An isoleucine on a loop of the target, an SRPBCC family protein from Azospirillum, lay against both helices of a 70-residue minibinder. From that loop, the site ran across neighboring strands to the target's N-terminus. All structures and binding effects described here were computed, and none was measured in a laboratory.

Target sequence: MPLVTATSHLPVPARRVWPLVRWNGALGDWYPGAVSVIVEGAGKGALRRLRLYDGAPVVHRLEHVSRIDDAYTYAVVEGPYPVADLLAQIRLRADGERQAALDWTATFRPLSTHPNQGAEAEAERFVRDLYDAGMARLRSLLQP

Starting binder sequence: MSEDVRRTIAHLAKLVREFLRVAAAGGPTALEELANLATEIRITYYFLPEMIKKDKRRRARLRRNGLDVD

Here is the predicted structure of the unmutated complex.
């Protein structure tokens, strides 16, 4: 089962990061390709609907919110991605009073039901590139 | 051992410690807190074996290419 962890170190306090990355945060500002976001419902089972530049929908379902950390886990239940069973976690860590670290972890499977060479590697590269793009946009927005 | 494996092990240990503290302390929200912690432990436990597998494959690839590994 493929897994990706992307980590970014941000030169701002965690309190500056959380409003962008939390479940009902301003994902339209940084999520790759997103132009808008709408959250429906509250708590486990809530949906987060993103609209991408090309009109494609991405739908997340909230699976768990940490009570002790700035962290949550969600499933990607719809999206134009070559992966299935995408389960993702965002975890924000304070790194002193002036810095933060953001972890974006996912497990997934290749979308293809047929064996082919490199399907897992291609899926892993796709998710890695997706998360690195989001991290780059976050770093651009969160400079001191 | 890779940094994300080390962090995940440390995080799992923190979750277990918090679980035990809440269980011992009790209180009006204890059961809800324990349920939330148990779920986070399950998710963290779900990620950890795959992270360890990925680190072992990375280390093996580096050794095949004649590089030192940590």
């Amino acid at each position: 089962m493929p897994l990706v962890t992307a980590t970014s170190h941000l030169p701002v306090p965690a309190r500056r990061v959380w409003p962008l990355v939390r479940w009902n945060g301003a994902l339209g500002d940084w999520y790759p390709g997103a132009v808008s976001v709408i959250v429906e419902g509250a708590g486990k089972g809530a949906l987060r609907r993103l609209r991408l530049y090309d009109g494609a929908p991405v739908v997340h379902r909230l699976e768990h919110v940490s009570r002790i950390d700035d962290a949550y886990t969600y499933a990607v239940v719809e999206g134009p991605y070559p992966v299935a069973d995408l389960l993702a976690q965002i975890r924000l860590r304070a790194d002193g009073e002036r810095q933060a670290a953001l972890d974006w972890t996912a497990t997934f499977r290749p979308l293809s039901t047929h064996p082919n060479q490199g399907a897992e590697a291609e899926a892993e590269r796709f998710v890695r590139d997706l998360y690195d793009a989001g991290m780059a946009r976050l770093r651009s927005l969160l400079q001191p | 051992m890779s940094e994300d494996v080390r962090r995940t092990i440390a995080h799992l240990a923190k979750l277990v410690r918090e679980f035990l503290r809440v269980a011992a302390a009790g209180g009006p929200t204890a059961l809800e807190e324990l349920a939330n912690l148990a779920t986070e432990i399950r998710i963290t436990y779900y990620f950890l074996p795959e992270m360890i597998k990925k680190d072992k494959r990375r280390r093996a690839r580096l050794r095949r290419n004649g590089l030192d590994v940590d």

The isoleucine, target Ile68, met Leu15 and Glu18 from the binder's first helix and Leu37 from its second. The second helix supplied most of the remaining interface, passing target His64, Ser66 and Arg67 before reaching the less polar surface around target Leu3. Each candidate was made from the best design so far and compared with it.

The first candidate changed binder Glu40 to Leu. From the second helix, the glutamate had rested against target His64, hydrogen-bonded to Ser66 and formed a salt bridge with Arg91. The mutation was predicted to be severely damaging. No reliable binding pose emerged, plausibly because leucine could offer these polar neighbors neither hydrogen bonds nor charge.

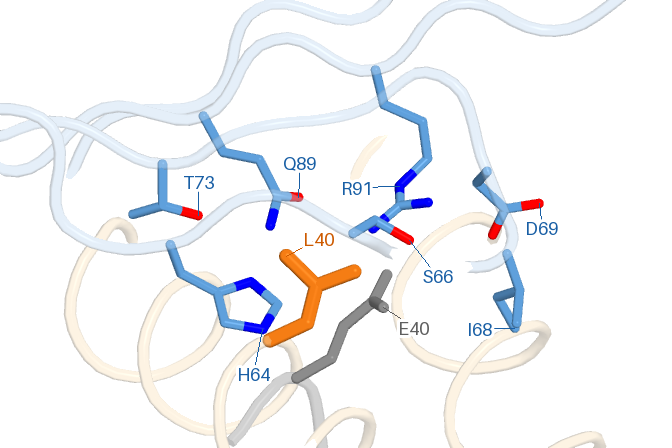
Glu40 to Leu, laid onto the earlier pose, with the old side chain in gray, the new one in orange and target residues, including His64, Ser66 and Arg91, in blue. Only one of the repeated predictions is pictured each time, with dashes for its possible hydrogen bonds; the discussion ignores those that don't recur across predictions.

Binder Tyr46 to Phe was paired with Phe47 to Arg. The tyrosine had touched target Met1, Leu87 and Thr107, while the phenylalanine had covered Leu3, Gln89, Thr105 and Thr107. A large predicted loss followed, and the binder could not be placed with confidence. Burying a charge in place of a well-packed ring was the likelier cause, although neither mutation was tried alone.

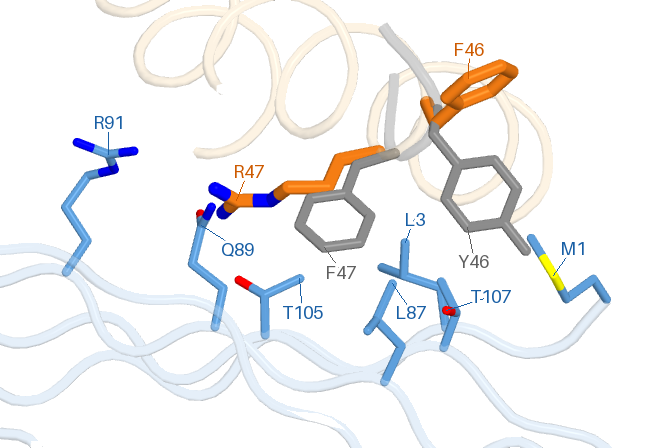
Tyr46 to Phe and Phe47 to Arg, laid onto the earlier pose, near target Leu3, Leu87, Gln89 and Thr107.

Next came binder Glu50 to Tyr, at a position lying against target Met1 and Leu3. This was predicted to be damaging. The ring kept both contacts and reached target Thr107, but binder Tyr46 left Met1 and binder Lys54 lost its hydrogen bond to the Leu3 backbone. The added bulk may have displaced its neighbors.

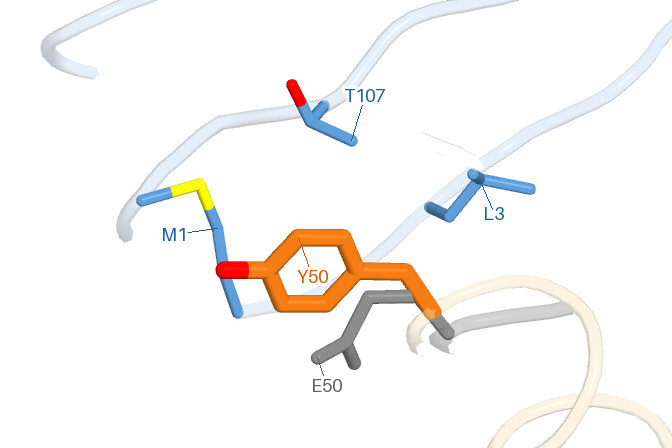
Glu50 to Tyr beside target Met1, Leu3 and Thr107.

Another candidate combined binder Asp4 to His, in the first helix, with Met51 to Tyr, in the second. The original residues had touched target Thr5 and Leu3, respectively. The result was a predicted loss. With no dependable pose, the contacts could not explain it or separate the two mutations.

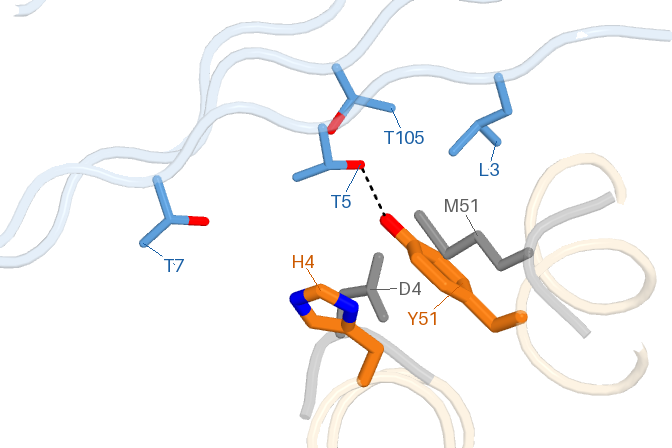
Asp4 to His and Met51 to Tyr with target Leu3, Thr5, Thr7 and Thr105.

Binder Glu33 to Arg reversed the charge of a second-helix residue that had only grazed target Arg67. The reversal was predicted to be damaging, and it left the pose uncertain. Repulsion between the two arginines was a possible reason.

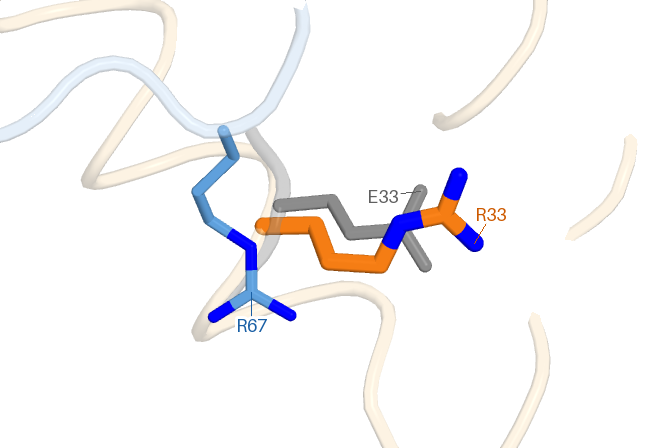
Glu33 to Arg near target Arg67.

Binder Glu40 to Asp shortened the acid that had contacted target His64, Ser66 and Arg91. It was predicted to be strongly advantageous. The aspartate gave up the Arg91 salt bridge but hydrogen-bonded to both His64 and Ser66. Binder Asn36 exchanged its bonds to His64 for contact with Ser66, and binder His11 gained a hydrogen bond to target Asp69. The shorter carboxylate apparently fitted this polar cluster better, and Asp40 was carried forward.

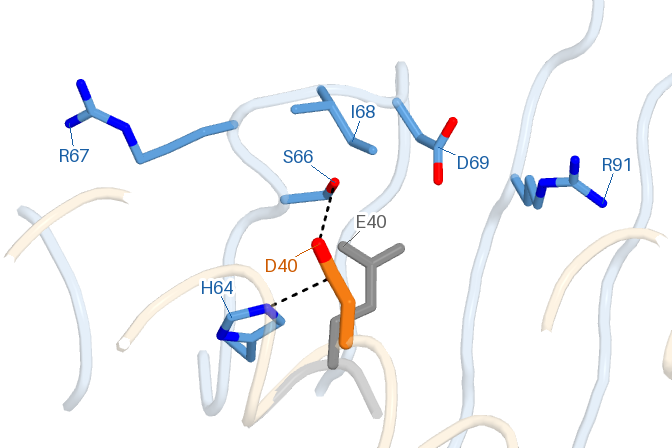
Glu40 to Asp among target His64, Ser66, Asp69 and Arg91.

On that background, binder Met51 to Val replaced a flexible side chain resting on target Leu3. The predicted loss was large. Valine still touched Leu3, and although binder Asp4 came away from target Thr5, the contacts did not readily explain the size of the effect. A short, beta-branched residue may have suited both the surface and the helix less well.

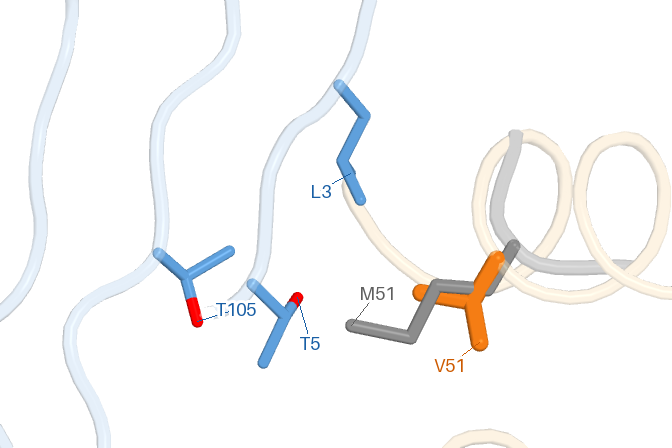
Met51 to Val with target Leu3, Thr5 and Thr105.

Binder Ile43 to Val removed one carbon from a second-helix residue seated against target His64 and Thr73. This was predicted to be highly damaging. Valine only brushed target Thr73 and Gln89, suggesting that isoleucine's extra reach was needed to fill the space between helix and sheet.

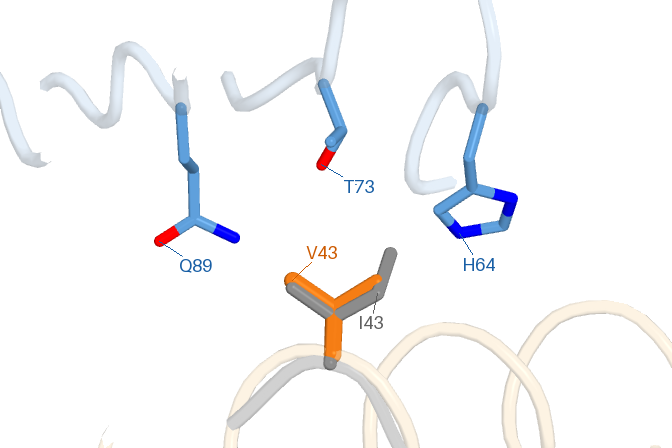
Ile43 to Val facing target His64, Thr73 and Gln89.

Binder Asn36 to Ser and Ile43 to Ser were then made together. The asparagine had hydrogen-bonded to the backbone of target Val65 and Arg67, and the isoleucine had leaned on His64 and Thr73. The pair gave a large predicted loss, with no trustworthy pose. Serine was probably too small to take over either role, though this candidate could not apportion the effect.

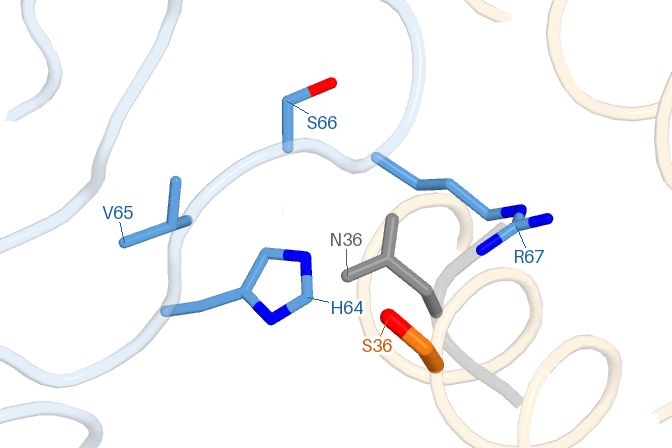
Asn36 to Ser alongside target His64, Val65, Ser66 and Arg67.

A further candidate joined binder Glu32 to Asp with Asn36 to Glu. In the best design so far, Glu32 only skimmed target Arg67, whereas Asn36 held the backbone of Val65 and Arg67. The combination was predicted to be severely damaging. Asp32 made no lasting contact, Glu36 scarcely reached target His64 and Arg67, and binder Leu37 parted from Ile68. Glutamate's inability to donate a side-chain hydrogen bond may have contributed, and a new salt bridge from binder Glu33 to Arg67 did not compensate.

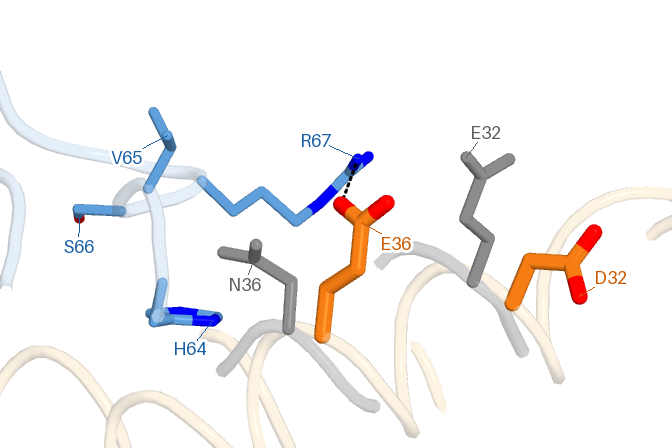
Glu32 to Asp and Asn36 to Glu near the target segment from His64 to Arg67.

Binder Asn36 to Ser was also tried alone, replacing the amide that bonded to the target backbone and lay against Ser66 and Arg67. A large predicted loss resulted. Serine still touched Arg67 but made neither backbone bond, and binder His11 lost its hydrogen bond to target Arg91. Together with the glutamate candidate, this suggested that both asparagine's length and its amide mattered.

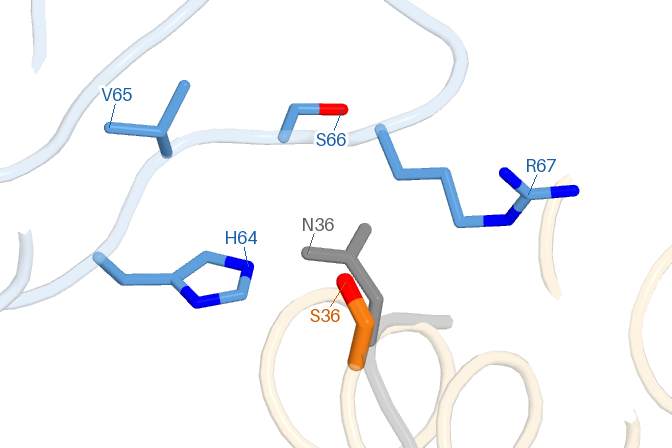
Asn36 to Ser with target His64, Val65, Ser66 and Arg67.

Binder His11 to Gln was next combined with Asn36 to Ser. From the first helix, the histidine had hydrogen-bonded to target Asp69 and Arg91, while the asparagine had bonded to the Val65 and Arg67 backbone. This candidate was predicted to be damaging, though less so than Ser36 alone. Gln11 rested on Arg91 without either hydrogen bond, Ser36 bonded through its backbone to target His64, and binder Glu33 paired with Arg67. Glutamine may have softened the loss by allowing this rearrangement, but it was never tried with Asn36 in place.

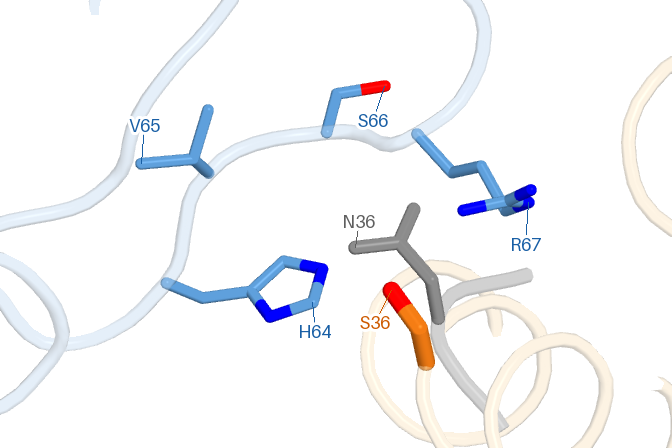
Asn36 to Ser against the target stretch from His64 to Arg67.

Binder Glu50 to Asp shortened a residue that by then touched target Met1 and Leu3 and hydrogen-bonded to the Met1 backbone. The mutation was predicted to be tolerated, with essentially no change, and was not kept. Aspartate preserved those contacts, although binder Tyr46 moved off Met1, so the acid's length seemed to matter little here.

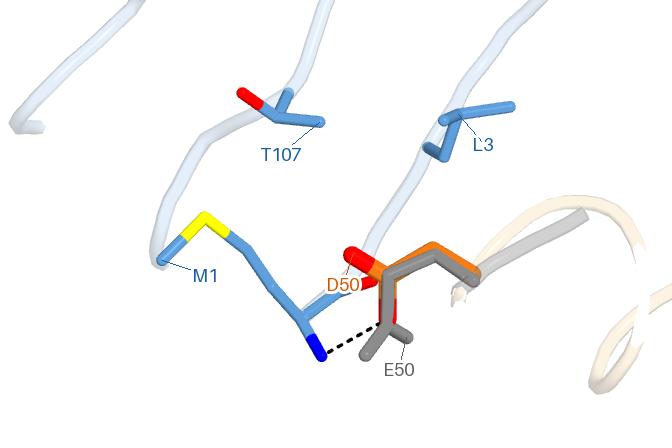
Glu50 to Asp near target Met1, Leu3 and Thr107.

Binder Tyr46 to His came with Glu50 to Gly. The tyrosine had lain against target Met1 and Thr107, and the glutamate against Met1 and Leu3. Together they produced a predicted gain. His46 touched and hydrogen-bonded to Thr107, while Gly50 made only glancing contact. Binder Lys54 traded its backbone bond to Leu3 for packing against it, and binder Arg57 formed a salt bridge with target Glu124. Smaller residues may have let this end of the helix settle better, though neither mutation could be credited alone. Both were carried forward with Asp40.

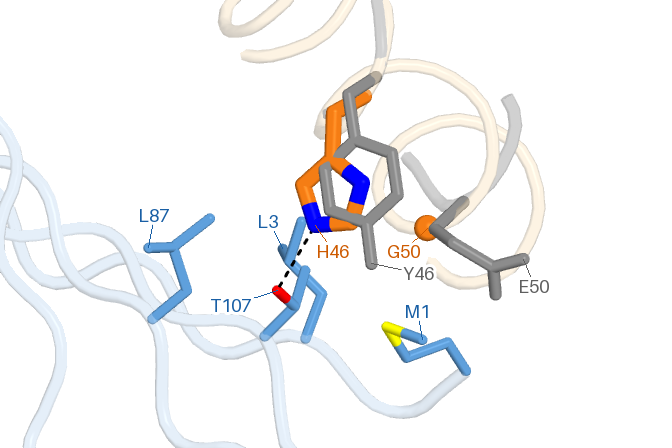
Tyr46 to His and Glu50 to Gly with target Met1, Leu3, Leu87 and Thr107.

Binder Thr39 to Ile put a larger, nonpolar side chain where threonine had touched target His64. It was predicted to be damaging. Isoleucine touched the same histidine, so the contacts offered no clear explanation. A small polar group may simply have suited this spot better.

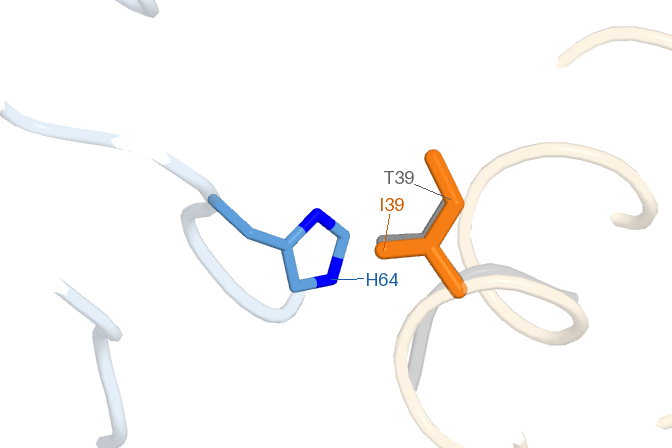
Thr39 to Ile beside target His64.

Binder Arg7 to Gln was tested with Gly50 to Phe. The first-helix arginine had lain against target Arg93 despite their like charges, and the glycine had hardly reached Met1 and Leu3. The outcome was a predicted loss. Gln7 hydrogen-bonded to Arg93 and Phe50 covered target Met1, Leu3 and Thr107, but binder Lys54 left Leu3 and binder Arg57 lost its bridge to Glu124. The earlier tyrosine made bulk at position 50 a suspect, although the glutamine could not be excluded.

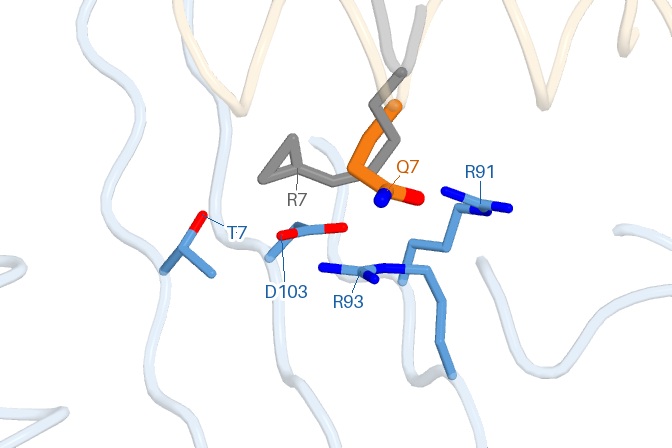
Arg7 to Gln among target Thr7, Arg91, Arg93 and Asp103.

Binder Lys54 to Tyr replaced a residue that touched target Leu3 and sat near the positive charge of Arg128. It was predicted to be tolerated, leaving the design about level, and lysine was retained. Tyrosine kept the Leu3 contact and added packing and a hydrogen bond with target Glu124. Why these brought no predicted gain was not evident from the contacts.

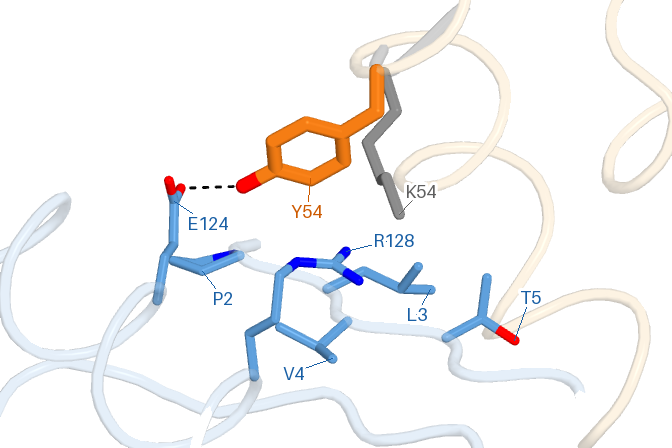
Lys54 to Tyr near target Leu3, Glu124 and Arg128.

Binder Phe47 to Tyr was combined with Arg57 to Ala. The ring had sat among target Leu3, Gln89, Thr105 and Thr107, and the arginine had paired with Glu124. The candidate was predicted to be severely damaging, and no convincing pose was found. The added hydroxyl may have lacked room or a partner, and alanine could not form the salt bridge, but the two effects were not separated.

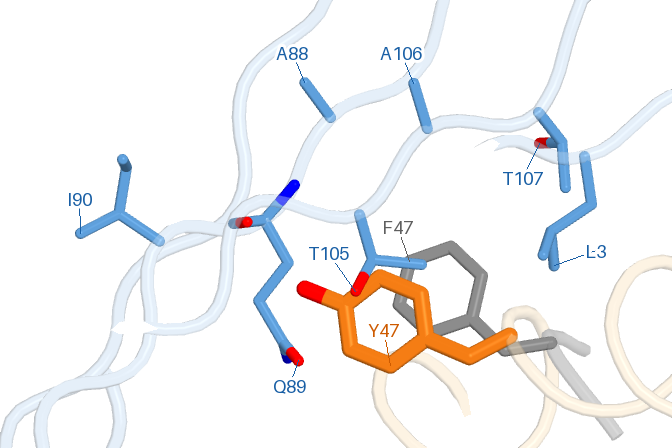
Phe47 to Tyr, laid onto the earlier pose, among target Leu3, Gln89, Thr105 and Thr107.

The best design overall carried Glu40 to Asp, Tyr46 to His and Glu50 to Gly. It showed a large predicted gain over the start, and its interface was modelled with confidence.

Final binder sequence: MSEDVRRTIAHLAKLVREFLRVAAAGGPTALEELANLATDIRITYHFLPGMIKKDKRRRARLRRNGLDVD

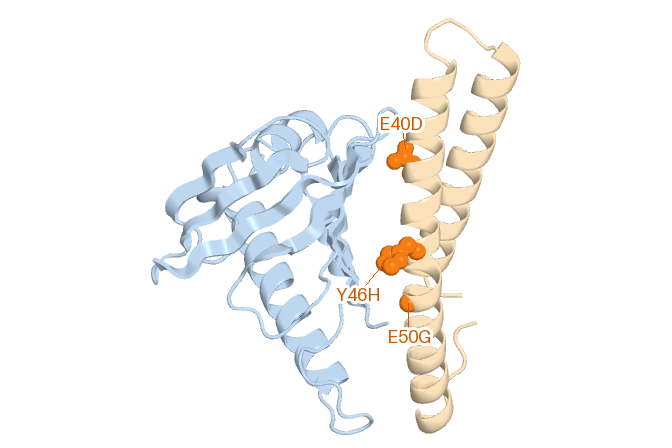
The whole final complex, with the target in pale blue, the binder in pale orange and the side chains that differ from the start as orange spheres.

Against this target, the predictions favored a second helix with closely sized side chains. At its polar end, they favored binder Asn36 for bonding to the backbone of target Val65 and Arg67, and the short acid Asp40 for target His64 and Ser66. Across the strands, they favored hydrophobic residues: binder Ile43 against target His64 and Thr73, Met51 against target Leu3, and Phe47 between them, although that ring was only changed alongside other mutations. Binder Leu15, Glu18 and Leu37 surrounded target Ile68 in the final model but were never varied.

Near the target's N-terminus, the predictions favored binder His46 together with Gly50, and accepted either lysine or tyrosine at position 54. They argued against leucine at binder position 40, serine or glutamate at 36, smaller residues at 43 or 51, isoleucine at 39, arginine at 33 and an aromatic ring at 50. Overall, they favored matching side-chain length and hydrogen bonding to the surface over adding bulk to touch more of it.